Scientist: The target is an Emp24/gp25L/p24 family protein from Chloroflexota, possibly one domain of it: MFFLSGCFLISGAVESTDSTPDGGNVYVGFVSAEGNDTRTVTTNFPNQTLEVTVFAQNQNGQMRVEILDTQNSVSLVVDGQAEEQARVGTVQTNAAGEFRYRVRTTGAQRGAFQILYQPTNG

The starting minibinder is: MKIVRIYKRGNFLIARLDGRFYVFKIKDGEVIESLNGSYKDVYKIYEIAKRVVKEFPDADFLEIEVPQ

The predicted pose of the binder on its target:
Amino acid sequence: MFFLSGCFLISGAVESTDSTPDGGNVYVGFVSAEGNDTRTVTTNFPNQTLEVTVFAQNQNGQMRVEILDTQNSVSLVVDGQAEEQARVGTVQTNAAGEFRYRVRTTGAQRGAFQILYQPTNG
Amino acid sequence: MKIVRIYKRGNFLIARLDGRFYVFKIKDGEVIESLNGSYKDVYKIYEIAKRVVKEFPDADFLEIEVPQ
Repeated sequence: MFFLSGCFLISGAVESTDSTPDGGNVYVGFVSAEGNDTRTVTTNFPNQTLEVTVFAQNQNGQMRVEILDTQNSVSLVVDGQAEEQARVGTVQTNAAGEFRYRVRTTGAQRGAFQILYQPTNG
Repeated sequence: MKIVRIYKRGNFLIARLDGRFYVFKIKDGEVIESLNGSYKDVYKIYEIAKRVVKEFPDADFLEIEVPQ
């Protein structure tokens, strides 16, 4: 173990991303995860509100997934449990079409999270 | 003809039609909730989701052709 802040250890990772003109997907699965990580998602949607659906589950330990704008304002939080959890929220993108997510884990085992995003529709 | 892609994620079913995602909650073999918008705005996808849950309970992924 070294620095706690900005350190993220993950094993057995399976990652998938998909971006289309109509929306996108980020998926991360793992055998084990410890620590925190923040990632930027570059979308095809500059300067707009996105609908975001976050799925989270982990069999042991703790996992929290947060959705942030590029000013680090948190707009959605999902805590993983053994049973799949899902919540819907929104986030604002910047001029480059970016938003962020942050995953925070403590001894998380056999888990995954997924982030689906798309423009809001009335 | 359009294609609906459908897959399961735990007790949720994710459907995609015309590039848009629709997420439904499943309980006891039934679709009990739509997480995105009103049912009447998505009734076609809702009917497909109900059929998938009943007819293909063990399928993790499938594609269904639907009329325009």

Colleague: All structures and binding outcomes here come from prediction, not measurement.

Scientist: What happens if the binder takes R to N at position 9, F to Y at 12, I to V at 14 and R to A at 16?

Colleague: That variant is far less likely to bind, by the model, and has no reliable pose. In the starting design, binder R9 forms a salt bridge with target E84, and R9, F12 and I14 all lie against target F55. R16 hydrogen-bonds to target T20. Losing charge and nonpolar cover together may be too much. The starting design remains the baseline.

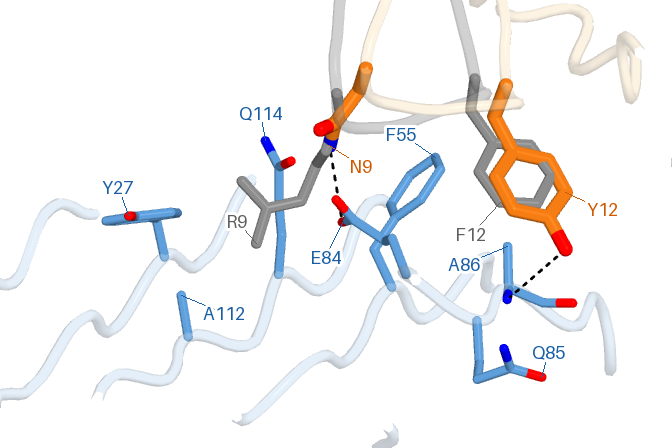
F12Y and R9N near target Y27, F55, E84 and Q114, with old side chains gray, new ones orange and target residues blue. Here and below, any dashes link polar atoms that lie close in one sampled model; the text goes by what most predictions agree on, which may be fewer bonds.

Scientist: What about R to L at position 20 with S to N at 38?

Colleague: The modelled interface improves, and this becomes the baseline. On the binder's third strand, L20 gives up arginine's salt bridge with target E51 and rests against target D22 and Q118. In the loop, N38 gains a backbone hydrogen bond to target N121, while binder G37 and Y39 now hydrogen-bond to E51. These new bonds may more than repay the lost salt bridge.

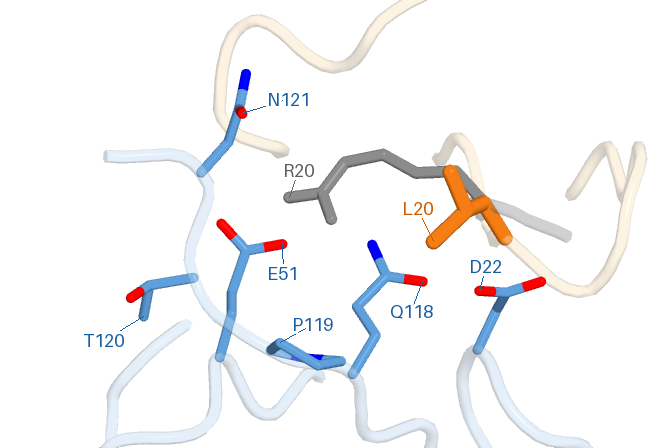
R20L with target D22, E51, Q118 and N121.

Scientist: Next is L to H at position 20 and Y to S at 39.

Colleague: By the score, that is far inferior. Binder Y39 reaches target E51, Q118, P119 and N121, whereas the small serine holds no lasting contact. H20 touches only target Q118, and binder G37 loses its bond to E51. In this pose, little seems to replace the tyrosine, and the baseline stays.

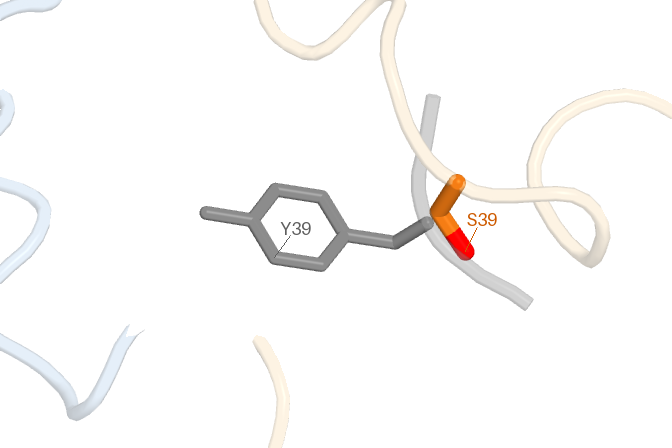
Y39S, with the old binder laid onto the new pose and no target residue close enough to draw.

Scientist: Suppose those two substitutions come with I to M at position 14 and L to F at 17?

Colleague: This variant is expected to be a stronger binder, and all four are carried forward. The pose shifts, and H20 now nestles against target Q118 and N121, hydrogen-bonding to both, while S39 only grazes the target. On the second strand, M14 keeps isoleucine's contact with target F55 but loses L116, and F17 makes no lasting contact. Those two additions reverse the previous outcome, perhaps by seating the binder so that histidine can use its polar ring, though their effects can't be separated.

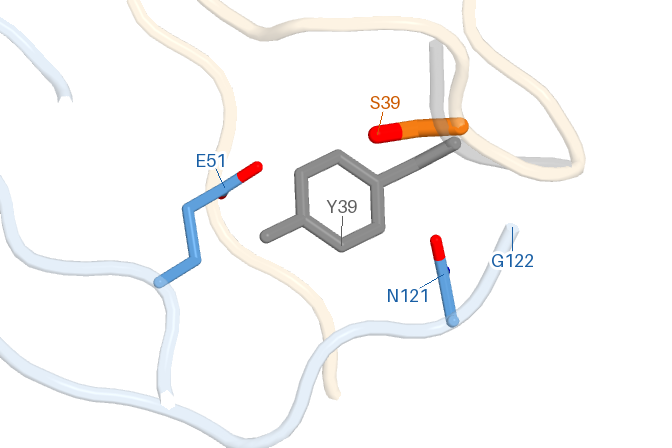
Y39S near target E51, N121 and G122, with the old binder laid onto the new pose.

Scientist: And I to L at position 45, plus I to V at 64?

Colleague: It is superior by the score and becomes the baseline. Neither position, in the binder's helix and fifth strand respectively, engages the target before or after. Elsewhere, binder F12 regains target E84, V23 meets target F55, and Y22 hydrogen-bonds to target N121. A small adjustment within the fold could be responsible, but the contacts don't show how.

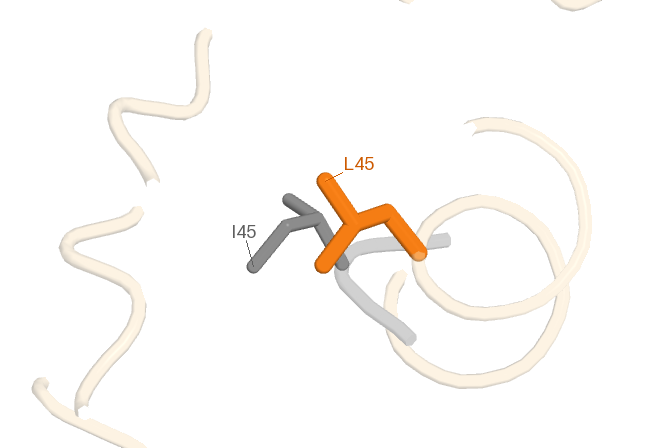
I45L, with no target residue near enough to draw.

Scientist: How about M to R at position 14, Y to R at 22, V to A at 23 and L to F at 35?

Colleague: The modelled interface deteriorates sharply, leaving no dependable pose. In the baseline, M14 and V23 cover target F55, Y22 bonds to target N121, and L35 sits on target A86 and V88. Adding charge and removing bulk beside an aromatic ring plausibly spoils that nonpolar patch, but any of the four could contribute.

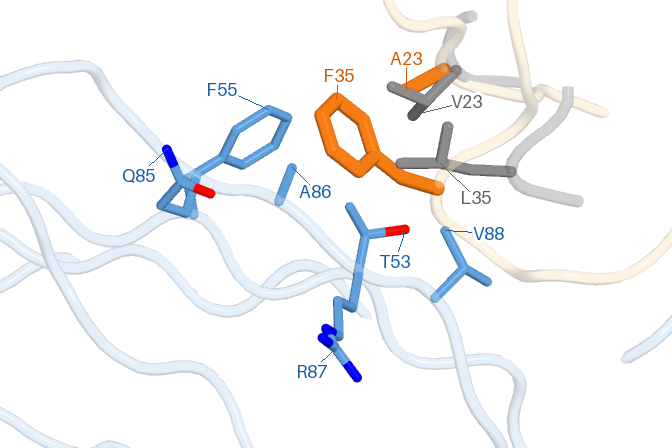
L35F and V23A laid onto the earlier pose, near target T53, F55, A86 and V88.

Scientist: What does F to M at position 12 do alongside K to L at 40?

Colleague: The model makes it much less likely to bind. M12 keeps phenylalanine's contacts with target F55, E84 and A86 but misses Q85. Binder K40 lies along target N121 and bonds to it through the backbone, while L40 does neither. Binder Y22, V23 and S39 lose contacts too, suggesting a wider loosening. The baseline is unchanged.

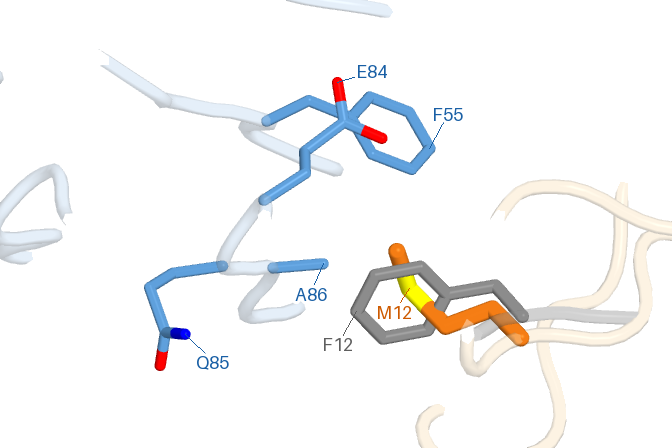
F12M beside target F55, E84, Q85 and A86.

Scientist: Take F to Y at position 12 and H to K at 20.

Colleague: A much weaker binder is expected. Y12 gains a hydrogen bond to the backbone of target A86 but leaves F55 and E84. K20 bonds to the backbone of target T120, yet lacks the hydrogen bonds that baseline H20 makes to target E51, Q118 and N121. The new bonds seem a poor trade for aromatic packing and that polar network.

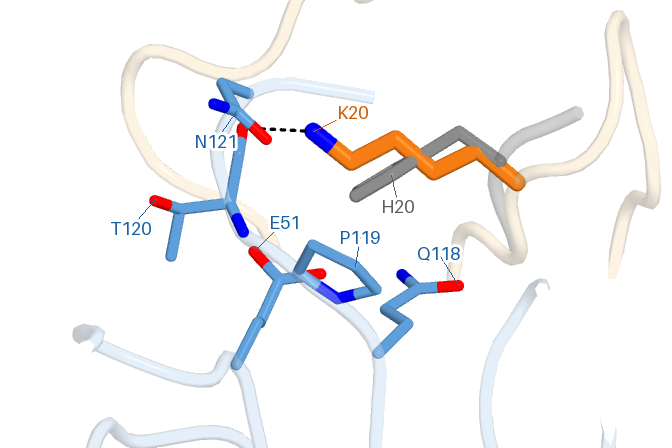
H20K among target E51, Q118, T120 and N121.

Scientist: And Y to M at position 22 with L to S at 35?

Colleague: That is greatly inferior by the score, and the model cannot place it with confidence. Methionine lacks the hydroxyl of Y22, which hydrogen-bonds to target N121. Serine is probably too small and polar to replace leucine against target A86 and V88.

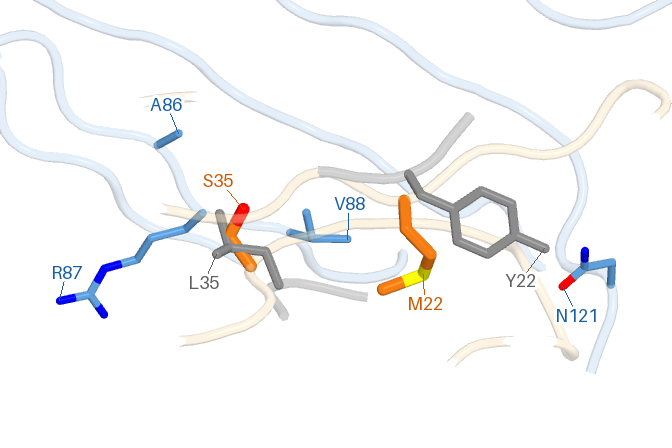
L35S and Y22M laid onto the earlier pose, near target A86, V88 and N121.

Scientist: What if we combine R to E at position 9, N to Q at 38, S to W at 39 and K to Q at 40?

Colleague: Binding becomes far less likely, by the model, with no trustworthy pose. Binder R9 pairs with target E84, so glutamate there could turn attraction into repulsion. In the loop, N38 just brushes target G122, but S39 bonds to target E51 and K40 to N121, and changing all three may disturb those bonds.

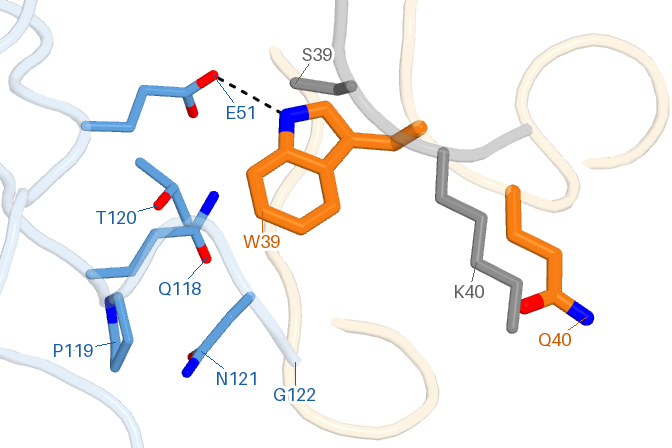
S39W and K40Q near target E51, Q118 and N121.

Scientist: How does N to Y at position 11 fare with N to P at 36?

Colleague: It scores as far inferior, and its placement is uncertain. Both loop asparagines hydrogen-bond to target glutamates, N11 to E83 and N36 to E51. Tyrosine is much bulkier, while proline has no hydrogen to donate and constrains the backbone, so both bonds may be lost.

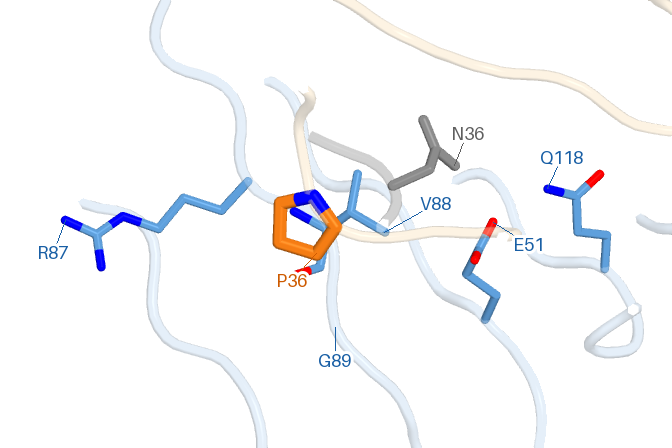
N36P laid onto the earlier pose, near target E51, V88 and Q118.

Scientist: Consider H to N at position 20 and V to L at 23.

Colleague: Here the modelled interface deteriorates badly, and no convincing pose emerges. Asparagine is polar but may not span target E51, Q118 and N121 as histidine does. Leucine could crowd the spot where valine meets target F55.

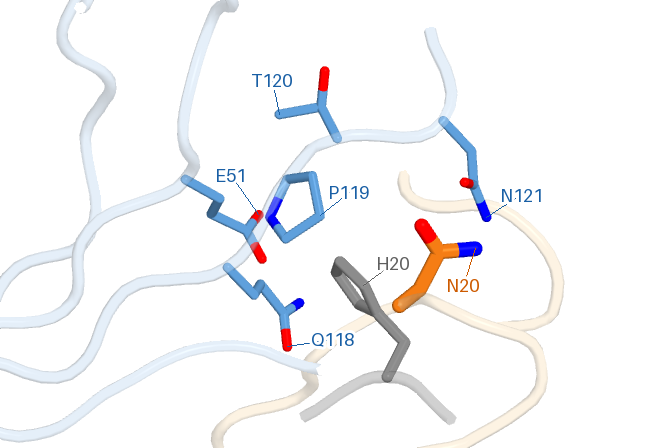
H20N with target E51, Q118 and N121.

Scientist: What about R to K at position 9, F to Y at 12, V to I at 23 and L to F at 35?

Colleague: This is expected to be a far weaker binder, again without a reliable pose. Lysine keeps the charge but lacks the broad end group with which arginine can engage target E84 and Q114. The others add bulk against target F55, A86 and V88. Conserving chemical class evidently isn't enough in this combination, perhaps because shape matters too.

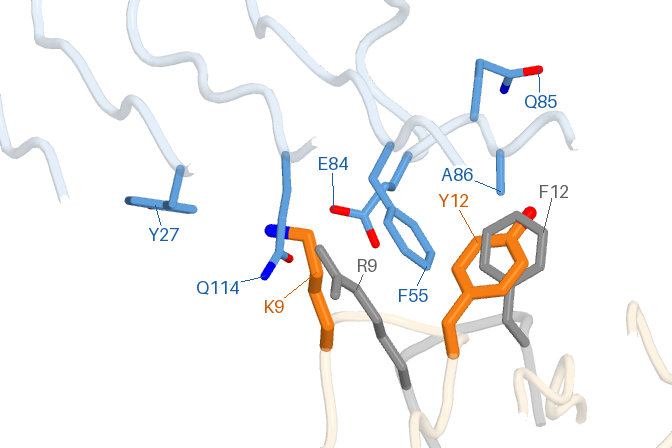
F12Y and R9K near target F55, E84, A86 and Q114.

Scientist: Now M to S at position 14, F to Y at 21, L to I at 35 and S to L at 39?

Colleague: The score puts it far below the baseline, with no credible pose. Binder F21 lies against target T53, L116 and Q118, with a backbone hydrogen bond to Q118, and an added hydroxyl may not fit there. S14 offers target F55 little surface, I35 reshapes the contact with A86 and V88, and L39 lacks serine's hydroxyl for E51. The cost can't be assigned to any one.

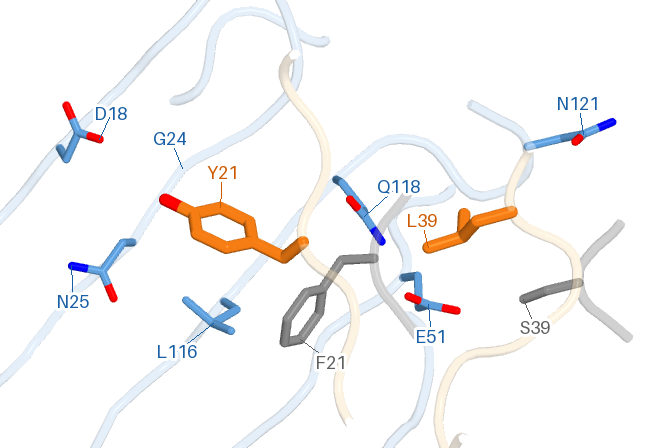
F21Y and S39L near target E51, L116, Q118 and N121.

Scientist: And H to Q at position 20, with V to T at 23?

Colleague: By the model, it is much less likely to bind. Q20 still bonds to target Q118 and adds the backbone of P119, but loses E51, T120 and N121. Binder K40 lets go of N121 too. T23 still touches target F55, so the visible losses point toward position 20, although threonine's polarity may also cost something.

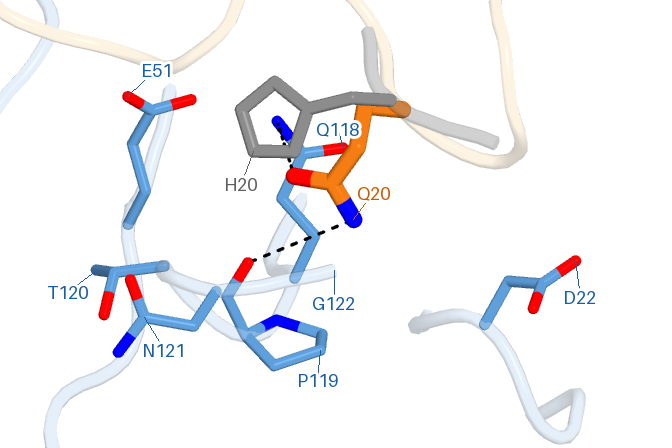
H20Q among target E51, Q118, P119 and N121.

Scientist: What comes of L to M at position 35 and N to L at 36?

Colleague: The modelled interface gets much worse. M35 keeps target A86 but loses V88. L36 touches V88 instead, and puts a nonpolar side chain against target E51 where asparagine supplies a hydrogen bond. Leaving that carboxylate with fewer partners is probably unfavorable, and binder Y22 also loses its bond to target N121.

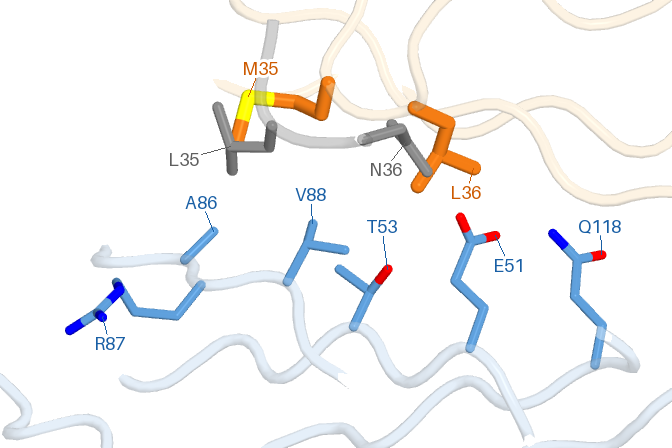
N36L and L35M near target E51, A86 and V88.

Scientist: How about R to T at position 16 and L to I at 35?

Colleague: It is expected to be a much weaker binder, and its pose is unresolved. Threonine cannot reproduce the baseline's salt bridge between R16 and target D22. Isoleucine branches closer to the backbone than leucine and may fit target A86 and V88 less well. Neither is carried forward.

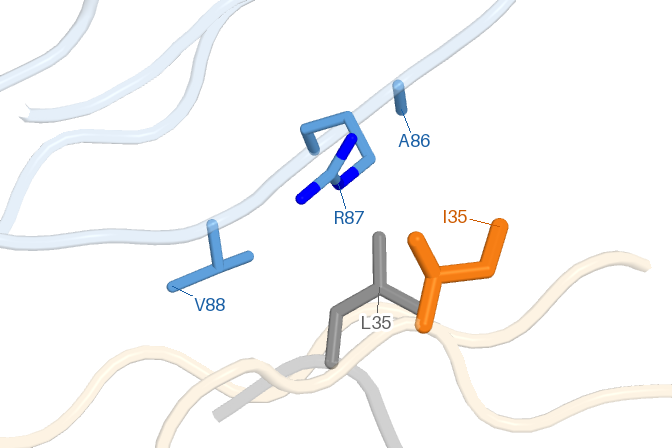
L35I beside target A86, R87 and V88.

Scientist: Which design comes out best overall?

Colleague: The baseline carrying I to M at position 14, L to F at 17, R to H at 20, S to N at 38, Y to S at 39, I to L at 45 and I to V at 64. It is far superior to the start by the score, with a confidently predicted interface: MKIVRIYKRGNFLMARFDGHFYVFKIKDGEVIESLNGNSKDVYKLYEIAKRVVKEFPDADFLEVEVPQ

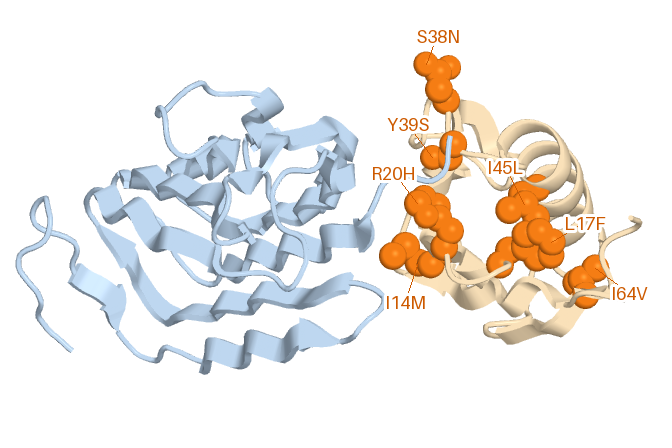
The final complex, with the target pale blue, the binder pale orange and side chains that differ from the start as orange spheres.

Scientist: So what does this target want from a binder?

Colleague: The predictions favor nonpolar cover on its strands: binder F12, M14 and V23 around target F55, F21 against T53, L116 and Q118, and L35 on A86 and V88. They also favor partners for its acidic residues, with binder R9 at E84, R16 at D22, N11 at E83, and N36 and S39 at E51. In the final pose, histidine at binder position 20 links target E51, Q118 and N121, while binder Y22 and K40 also hold N121.

They disfavor removing those arginines or hydrogen-bond donors, and changing the size or polarity of the nonpolar side chains. Every variant replacing F12, V23 or L35 scores far worse, though always with other substitutions present, so the preferences at single positions remain inferences. Context matters as well: H20 with S39 is favored only once M14 and F17 accompany them, and residues away from the target can still improve the modelled fit.